# Antibody Fv design against thioredoxin

Target, thioredoxin from a Betaproteobacteria bacterium: MLIRCPHCKIKNRIPEDRLDEALQCGRCHQTIFEGAVVDLSESEWADIANHSNRLMVIDFWAEWCGPCKTMAPQFEIVASQLPAIRFAKINTDLAPNLSSTLAIRSIPTLLLWKNGRELDRRAGAMPASALRAWLERHGSDRS

Starting Fv, with heavy (HC) and light (LC) chains each numbered sequentially: VH: QVQLVQSGAEVKKPGSSVKVSCKASGGFADNELLSWVRQAPGQGLEWMGGIFVGGGFPNYAQKFQGRVTITADESSAYMELSSLRSEDTAVYYCATQQFLLYDPSVDYWGQGTLVTVSS VL: DIQMTQSPSTLSASVGDRVTITCRASQNISIGLAWYQQKPGKAPNLLIYKASILQTGVPSRFSGSGSGTEFTLTISSLQPDDLATYYCQQFYIHFTFGQGTKVEVK

Structure prediction before any mutation:
């Protein structure tokens, strides 16, 4: 599968059986899924959802959504603080089928995912401290 | 249907503070942004700030940074404006907004609260 | 904060006229714009959201268009009930309003 590096934006080919490893970008050598927010397309999400068992939190957003822009820097702060959790964002304007299938009705919405299923969700923007507290309640499982 | 009911009119002296309340019948949803908007006599609308009630996450217009504090609980929101000046004389509205993907928009406004600042 | 420049400030028109009000943003706001109608002594009423989507119960003579930095509100045939002040508001960041356009009967 092809995943875009959150740092240098180059696409990296990742085998399915290595998706859950600590992966580095082939060009810039920075970690892909640890400490940064990965911008996922609808198809990249589908590949990860079918082949990864790691705990992931996803920020659903759109360009026209002001509170989504307020949420984004808070999400990035927590990503840097909790590298054991994978952080991603999905632009709902570019992922209408996924947003419909997951019943994302308002934005921002944060979706917590593991082992092919949703664990929890939260609507609305929140500060980094609230986001971290929510994730630590679920993320204490070491995945 | 949500109704927003605000506290009554106030008369304040320059240099003081005012706290205006806004109560939502049936409470606030987590996906609702509650905003405070003011309108001076004969003037336009001015956004002051807002809060997501569920997360307790206020955001303020640059003009009001340092003078305005917005707080909320499950059914009520509050706006406090400090260091009042005569140009702060206005009607203060609360309003709810949602950022929906598919559903029709819902937009509720309170009745407004007149705050008069005079010596 | 994003400045919203509305024009004209005042518009005088006859019943039946086509009325166009413009709103310009100081930066790209995508479609994150709404239009409001306000009558004296009343809170504003939402007319249009996401630049072009008509709010439930708003007459079809109202329409909105635009994206990025340039937006328009059009009333295809002005009615007496449309005499009001109109505001745009951006929802990109710190949700500023335009200065308003007062629509008067000639």
């Amino acid at each position: 599968m092809l995943i875009r590096c959150p740092h240098c934006k180059i696409k990296n080919r990742i085998p399915e059986d290595r998706l859950d490893e600590a992966l580095q970008c082939g060009r810039c050598h920075q970690t892909i899924f640890e400490g940064a927010v990965v911008d996922l397309s609808e198809s990249e999400w589908a590949d990860i959802a079918n082949h990864s068992n790691r705990l992931m939190v996803i920020d659903f957003w759109a360009e026209w959504c002001g509170p989504c822009k307020t949420m984004a820097p808070q999400f990035e702060i927590v990503a840097s603080q909790l590298p054991a959790i994978r952080f991603a964002k999905i632009n709902t304007d570019l992922a209408p089928n996924l947003s419909s299938t997951l019943a994302i009705r308002s934005i921002p919405t944060l979706l917590l995912w593991k082992n092919g299923r949703e664990l929890d969700r939260r609507a609305g923007a929140m500060p980094a401290s609230a986001l971290r507290a929510w994730l630590e309640r679920h993320g204490s499982d070491r995945s | 249907q949500v109704q927003l009911v605000q506290s009554g009119a106030e008369v304040k002296k320059p240099g003081s503070s005012v706290k205006v309340s806004c109560k939502a019948s049936g409470g606030f949803a987590d996906n609702e942004l509650l905003s405070w908007v003011r309108q001076a006599p004969g003037q336009g609308l001015e956004w002051m700030g807002g809060i997501f009630v569920g997360g307790g996450f206020p955001n303020y217009a640059q003009k009001f940074q340092g003078r305005v504090t917005i707080t909320a609980d499950e059914s009520s929101a509050y706006m406090e404006l400090s260091s009042l000046r005569s140009e702060d004389t206005a009607v203060y509205y609360c309003a709810t907004q949602q950022f929906l993907l598919y559903d029709p928009s819902v937009d509720y406004w309170g009745q407004g609260t007149l705050v008069t600042v005079s010596s | 904060d994003i400045q919203m420049t509305q024009s004209p400030s005042t518009l005088s028109a006859s019943v039946g006229d086509r009325v166009t009000i413009t709103c310009r943003a100081s930066q790209n706001i995508s479609i994150g714009l709404a239009w409001y109608q306000q009558k004296p002594g009343k809170a504003p009423n939402l007319l249009i959201y996401k630049a072009s989507i008509l709010q439930t119960g708003v007459p079809s003579r109202f329409s909105g268009s635009g994206s990025g930095t340039e937006f328009t509100l059009t009333i295809s045939s002005l009615q007496p009930d449309d005499l009001a002040t109109y505001y745009c508001q951006q929802f990109y960041i710190h949700f500023t309003f335009g200065q308003g356009t007062k629509v008067e009967v000639k």

All structures and effects on binding were judged by computational prediction, and none was measured.

## Round 1

HC Phe57 to Pro, Phe99 to Thr and Tyr102 to Leu together gave a large predicted loss. HC Phe57 had covered target Thr70, Gln74 and Ala125 through Pro127, while HC Phe99 lay against target Trp64, Cys65, Pro67 and Ile107. The variant could not be placed reliably. Removing so much aromatic surface probably hurt, but no substitution could be singled out.

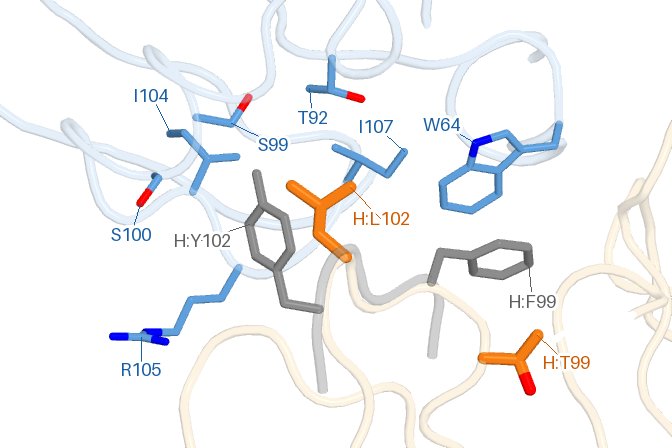
HC Tyr102 to Leu and Phe99 to Thr, with old side chains gray, new ones orange and target residues, including Trp64 and Ile107, blue. The close-ups each come from a single predicted structure, whose polar contacts are dashed; a bond that most other predictions lack is treated as absent in the text.

## Round 2

LC Ser30 to Met, Lys50 to Glu and Tyr92 to Ser produced a large predicted loss, with no dependable binding geometry. The original residues had met target Glu63, Trp64 and Lys69. Losing the tyrosine's packing and its hydrogen bond to target Glu63 may have mattered, as may the charge reversal.

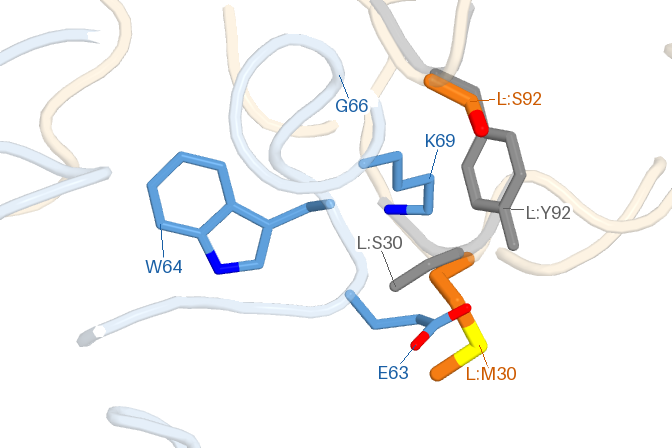
LC Tyr92 to Ser and Ser30 to Met, overlaid on the earlier pose beside target Glu63, Trp64 and Lys69.

## Round 3

HC Asp30 to Ala with Tyr102 to Arg brought a predicted gain. The tyrosine had hydrogen-bonded to the backbone of target Pro96. Arginine instead bonded to target Ser99 and the Ile104 backbone, and rested against Ser100. Its long reach and multiple hydrogen-bond donors plausibly suited this polar patch. HC residue 30 only grazed the target before and after, though it may have contributed. Both substitutions entered the working design.

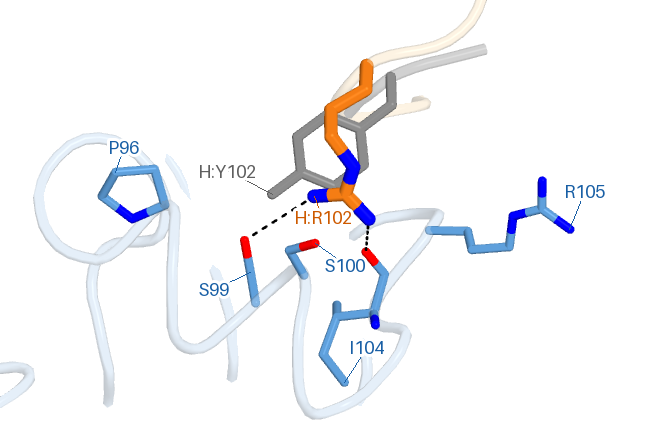
HC Tyr102 to Arg near target Pro96, Ser99, Ser100 and Ile104.

## Round 4

Pairing HC Ala30 to Met with Phe52 to Val led to a large predicted loss. The phenyl ring had sat on target Pro67, Gly124 and Ala125, a surface valine may be too short to span. The variant's placement was uncertain, and the methionine could also have been responsible.

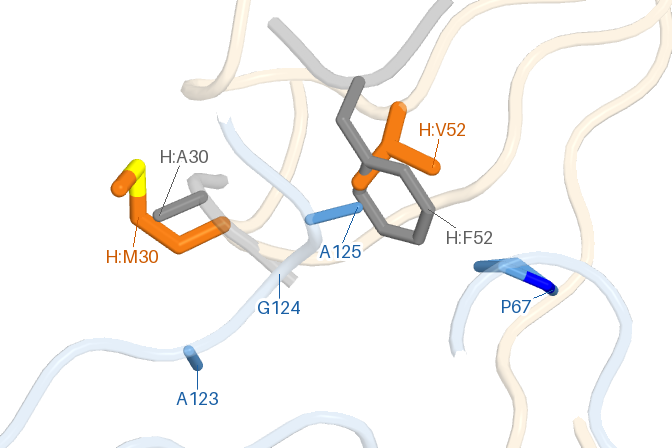
HC Phe52 to Val and Ala30 to Met near target Pro67 and Ala123 through Ala125.

## Round 5

HC Phe52 to Tyr, made alone, was a large predicted loss. Tyrosine kept contact with target Pro67 and Gly124 and gained a hydrogen bond to the Ile107 backbone, but left Ala125. Elsewhere, HC Arg102 lost its contacts with target Ser100 and Ile104. Accommodating the hydroxyl apparently cost more than the new bond returned.

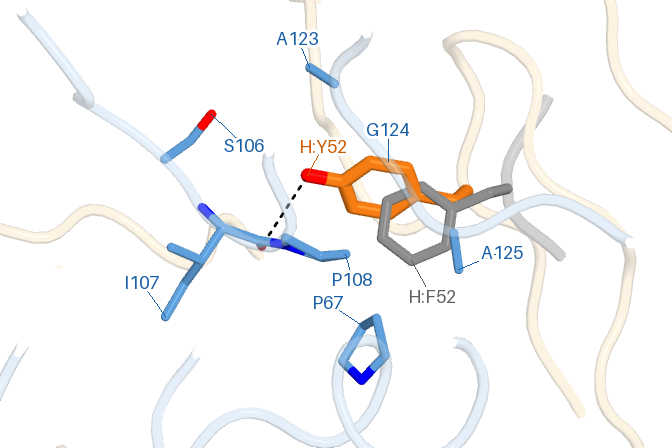
HC Phe52 to Tyr among target Pro67, Ile107, Gly124 and Ala125.

## Round 6

For HC Phe57 to Gln, the result was a large predicted loss. The ring had bridged target Thr70, Gln74, Met126 and Pro127, whereas glutamine retained only Pro127. A flexible amide seemed a poor replacement for a broad hydrophobic face.

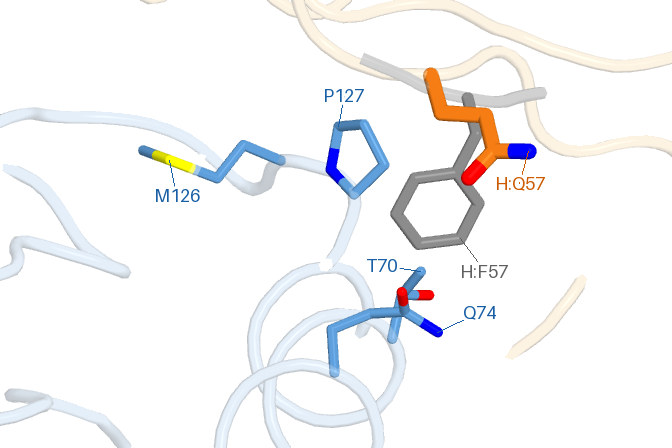
HC Phe57 to Gln beside target Thr70, Gln74, Met126 and Pro127.

## Round 7

HC Leu101 to His caused a large predicted loss. Leucine had nestled among target Trp64, Thr92, Ile104 and Ile107, its backbone bonded to that of target Arg105. No trustworthy arrangement emerged for the variant, but this mostly hydrophobic pocket probably disfavored the polar imidazole.

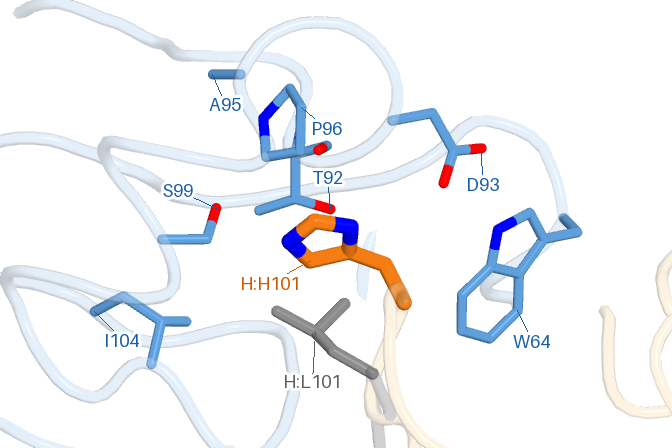
HC Leu101 to His near target Trp64, Thr92 and Ile104.

## Round 8

LC Ile31 to Val and Gly32 to Ile ended in a large predicted loss. LC Ile31 had leaned on target Trp64, which LC Gly32 only brushed. A branched side chain replacing glycine might crowd that tryptophan, although the modelled complex was too uncertain to show it.

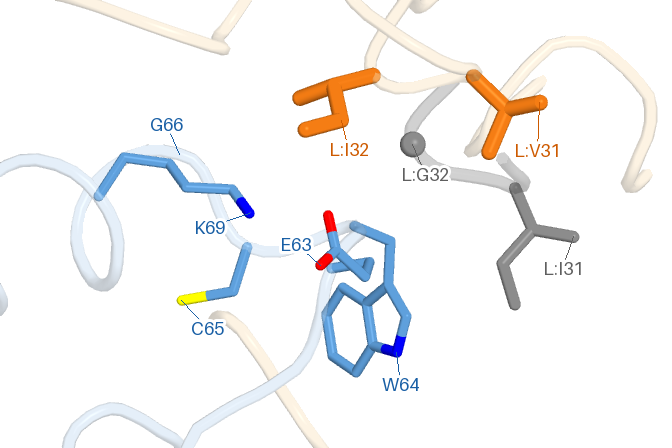
LC Gly32 to Ile and Ile31 to Val near target Glu63, Trp64 and Gly66.

## Round 9

Combining LC Ile31 to Phe, Gly32 to Arg and Phe91 to Met gave a large predicted loss and an unresolved binding mode. All three positions had bordered target Trp64, and LC Phe91 had shared a backbone hydrogen bond with target Gly66. Excess bulk was again a possible cause.

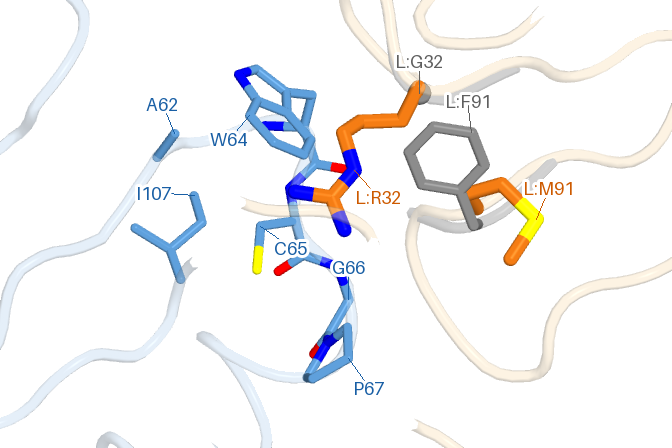
LC Gly32 to Arg and Phe91 to Met, overlaid on the earlier pose near target Trp64, Gly66 and Pro67.

## Round 10

HC Phe52 to Leu registered a large predicted loss. Leucine only skimmed target Pro67 and Ala125, contact with Gly124 disappeared, and the binder shifted. Together with the tyrosine result, this suggested that the site needed a side chain both flat and nonpolar.

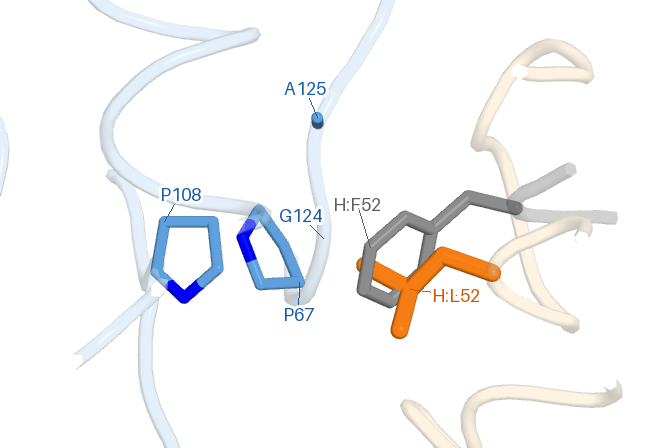
HC Phe52 to Leu beside target Pro67, Gly124 and Ala125.

## Round 11

HC Asn31 to His, with LC Ser30 to Ala and Tyr92 to Met, yielded a large predicted loss. Histidine met target Ala123 instead of hydrogen-bonding to Ser106, and alanine touched target Glu63 instead of Trp64. Methionine stayed against target Trp64 and Lys69 but lacked the tyrosine's bond to Glu63. The missing hydrogen bonds were a plausible cause.

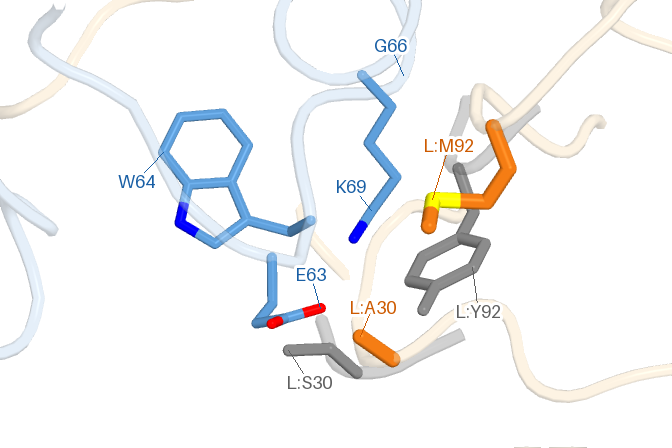
LC Tyr92 to Met and Ser30 to Ala near target Glu63, Trp64 and Lys69.

## Round 12

With HC Phe99 to Ile and Arg102 to Gly came a large predicted loss. The pair removed both the ring lying on target Trp64 and Pro67 and the side chain reaching target Ser99, Ser100 and Ile104. The new contacts could not be read with confidence.

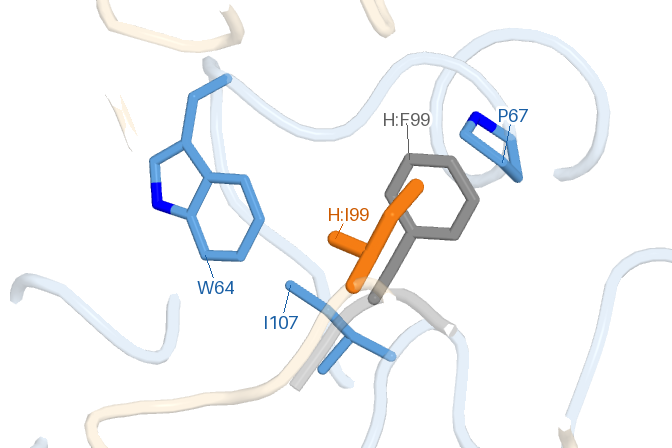
HC Phe99 to Ile beside target Trp64, Pro67 and Ile107.

## Round 13

HC Phe99 to Ile and Arg102 to Lys, plus LC Tyr92 to Gln, amounted to a large predicted loss. Isoleucine kept target Trp64 and the backbone bond to Ile107 but lost Pro67. Lysine merely grazed target Pro96, hinting that charge alone could not reproduce arginine's hydrogen bonds. Glutamine bonded to target Lys69 and the Glu63 backbone but packed less broadly than tyrosine. Any of these could have contributed.

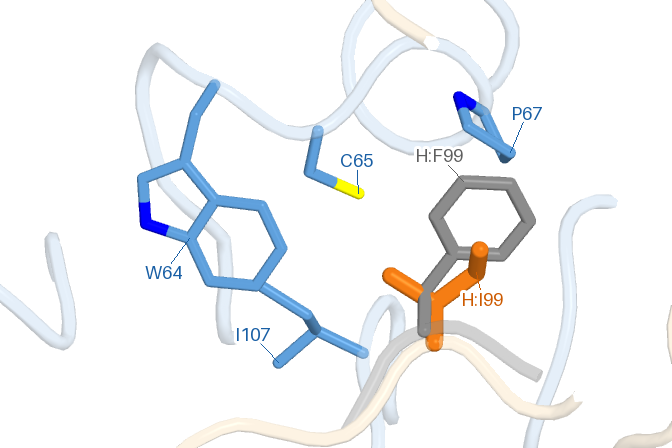
HC Phe99 to Ile near target Trp64, Cys65, Pro67 and Ile107.

## Round 14

LC Ile93 to Asp delivered a predicted gain and joined the working design. Both residues made only glancing contact with target Gly66, so the contacts did not explain the result.

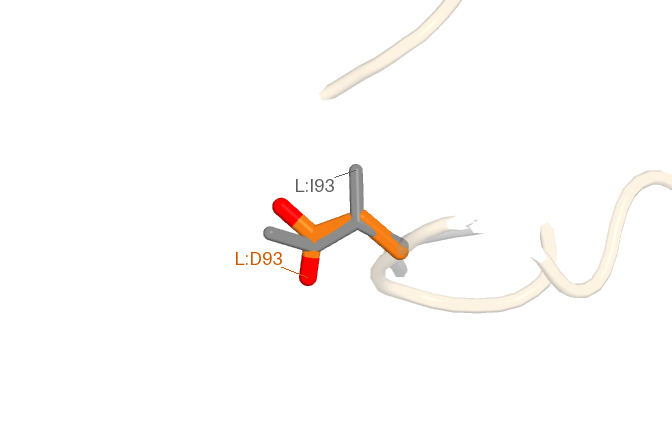
LC Ile93 to Asp, with no target residue close enough to draw.

## Round 15

HC Leu100 to Glu and LC Phe91 to Leu resulted in a predicted loss. Glutamate gave up the packing against target Ser106 and scarcely reached Arg105, despite their opposite charges. LC Leu91 preserved the backbone bond to target Gly66, but it and LC Tyr92 both came away from target Trp64. Extra packing by HC Phe99 and Leu101 apparently did not compensate.

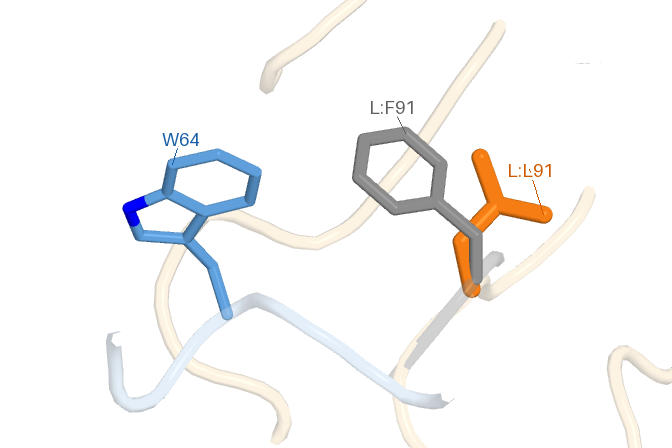
LC Phe91 to Leu beside target Trp64.

## Round 16

HC Gly54 to Ile, Gly55 to Ser and Leu100 to Met produced a predicted gain. Where glycine had made little contact, serine hydrogen-bonded to the backbone of target Ala125 and lay against Met126. The longer, flexible methionine kept target Ser106 and added Arg105, while HC residue 54 still made no stable contact. Either new interaction could have helped, but neither was isolated. All three substitutions were carried into the working design.

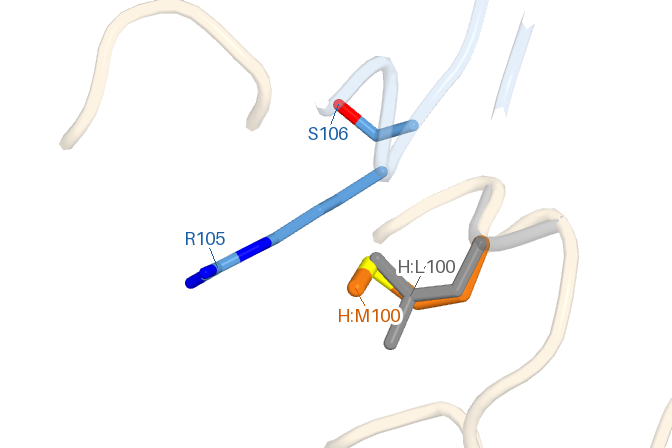
HC Leu100 to Met beside target Arg105 and Ser106.

## Round 17

HC Asn31 to Asp and Ser105 to Ala left predicted binding essentially unchanged. Aspartate, similar in shape to asparagine, retained the hydrogen bond and packing with target Ser106, and HC residue 105 stayed off the interface. A bond appeared between HC Asn59 and target Thr70 without evident net benefit. Neither substitution was kept.

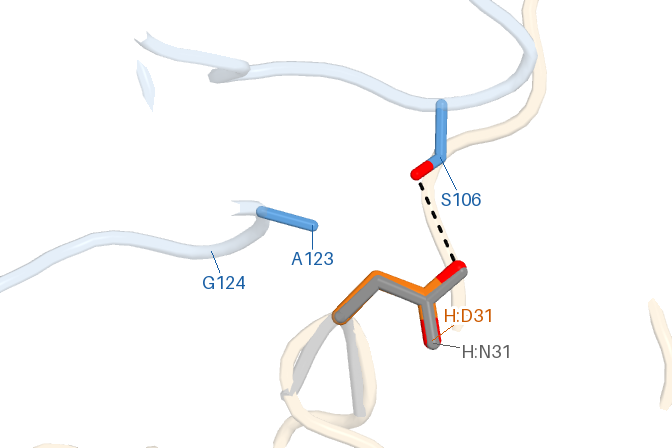
HC Asn31 to Asp near target Ser106, Ala123 and Gly124.

## Final design and target preferences

The best design came from round 16 and showed a large predicted gain over the start. It carried HC Asp30 to Ala, Gly54 to Ile, Gly55 to Ser, Leu100 to Met and Tyr102 to Arg, plus LC Ile93 to Asp.

Final sequence: VH: QVQLVQSGAEVKKPGSSVKVSCKASGGFAANELLSWVRQAPGQGLEWMGGIFVISGFPNYAQKFQGRVTITADESSAYMELSSLRSEDTAVYYCATQQFMLRDPSVDYWGQGTLVTVSS VL: DIQMTQSPSTLSASVGDRVTITCRASQNISIGLAWYQQKPGKAPNLLIYKASILQTGVPSRFSGSGSGTEFTLTISSLQPDDLATYYCQQFYDHFTFGQGTKVEVK

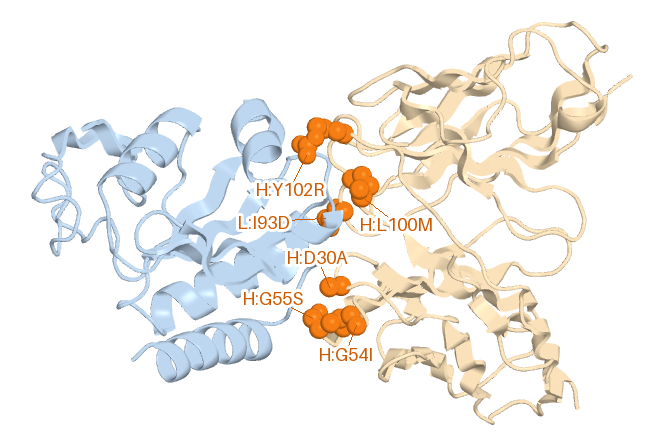
The final complex, with the target pale blue, the binder pale orange and side chains differing from the start as orange spheres.

The predictions favored a preserved hydrophobic core: phenylalanine at HC 52 against target Pro67, Gly124 and Ala125, phenylalanine at HC 57 spanning target Thr70, Gln74, Met126 and Pro127, and leucine at HC 101 between target Trp64, Ile104 and Ile107. Combined substitutions also pointed, less directly, to keeping HC Phe99, LC Phe91 and LC Tyr92 aromatic around target Trp64, and LC Gly32 small.

At the rim, the favored designs offered hydrogen-bonding side chains: HC Arg102 toward target Ser99 and Ile104, HC Ser55 toward target Ala125, and asparagine or aspartate at HC 31 toward target Ser106. They also carried HC Met100 along target Arg105 and Ser106, and LC Asp93 for reasons the contacts left open. The predictions disfavored adding polar groups to the core, replacing its rings with aliphatic side chains, and probably adding bulk beside target Trp64.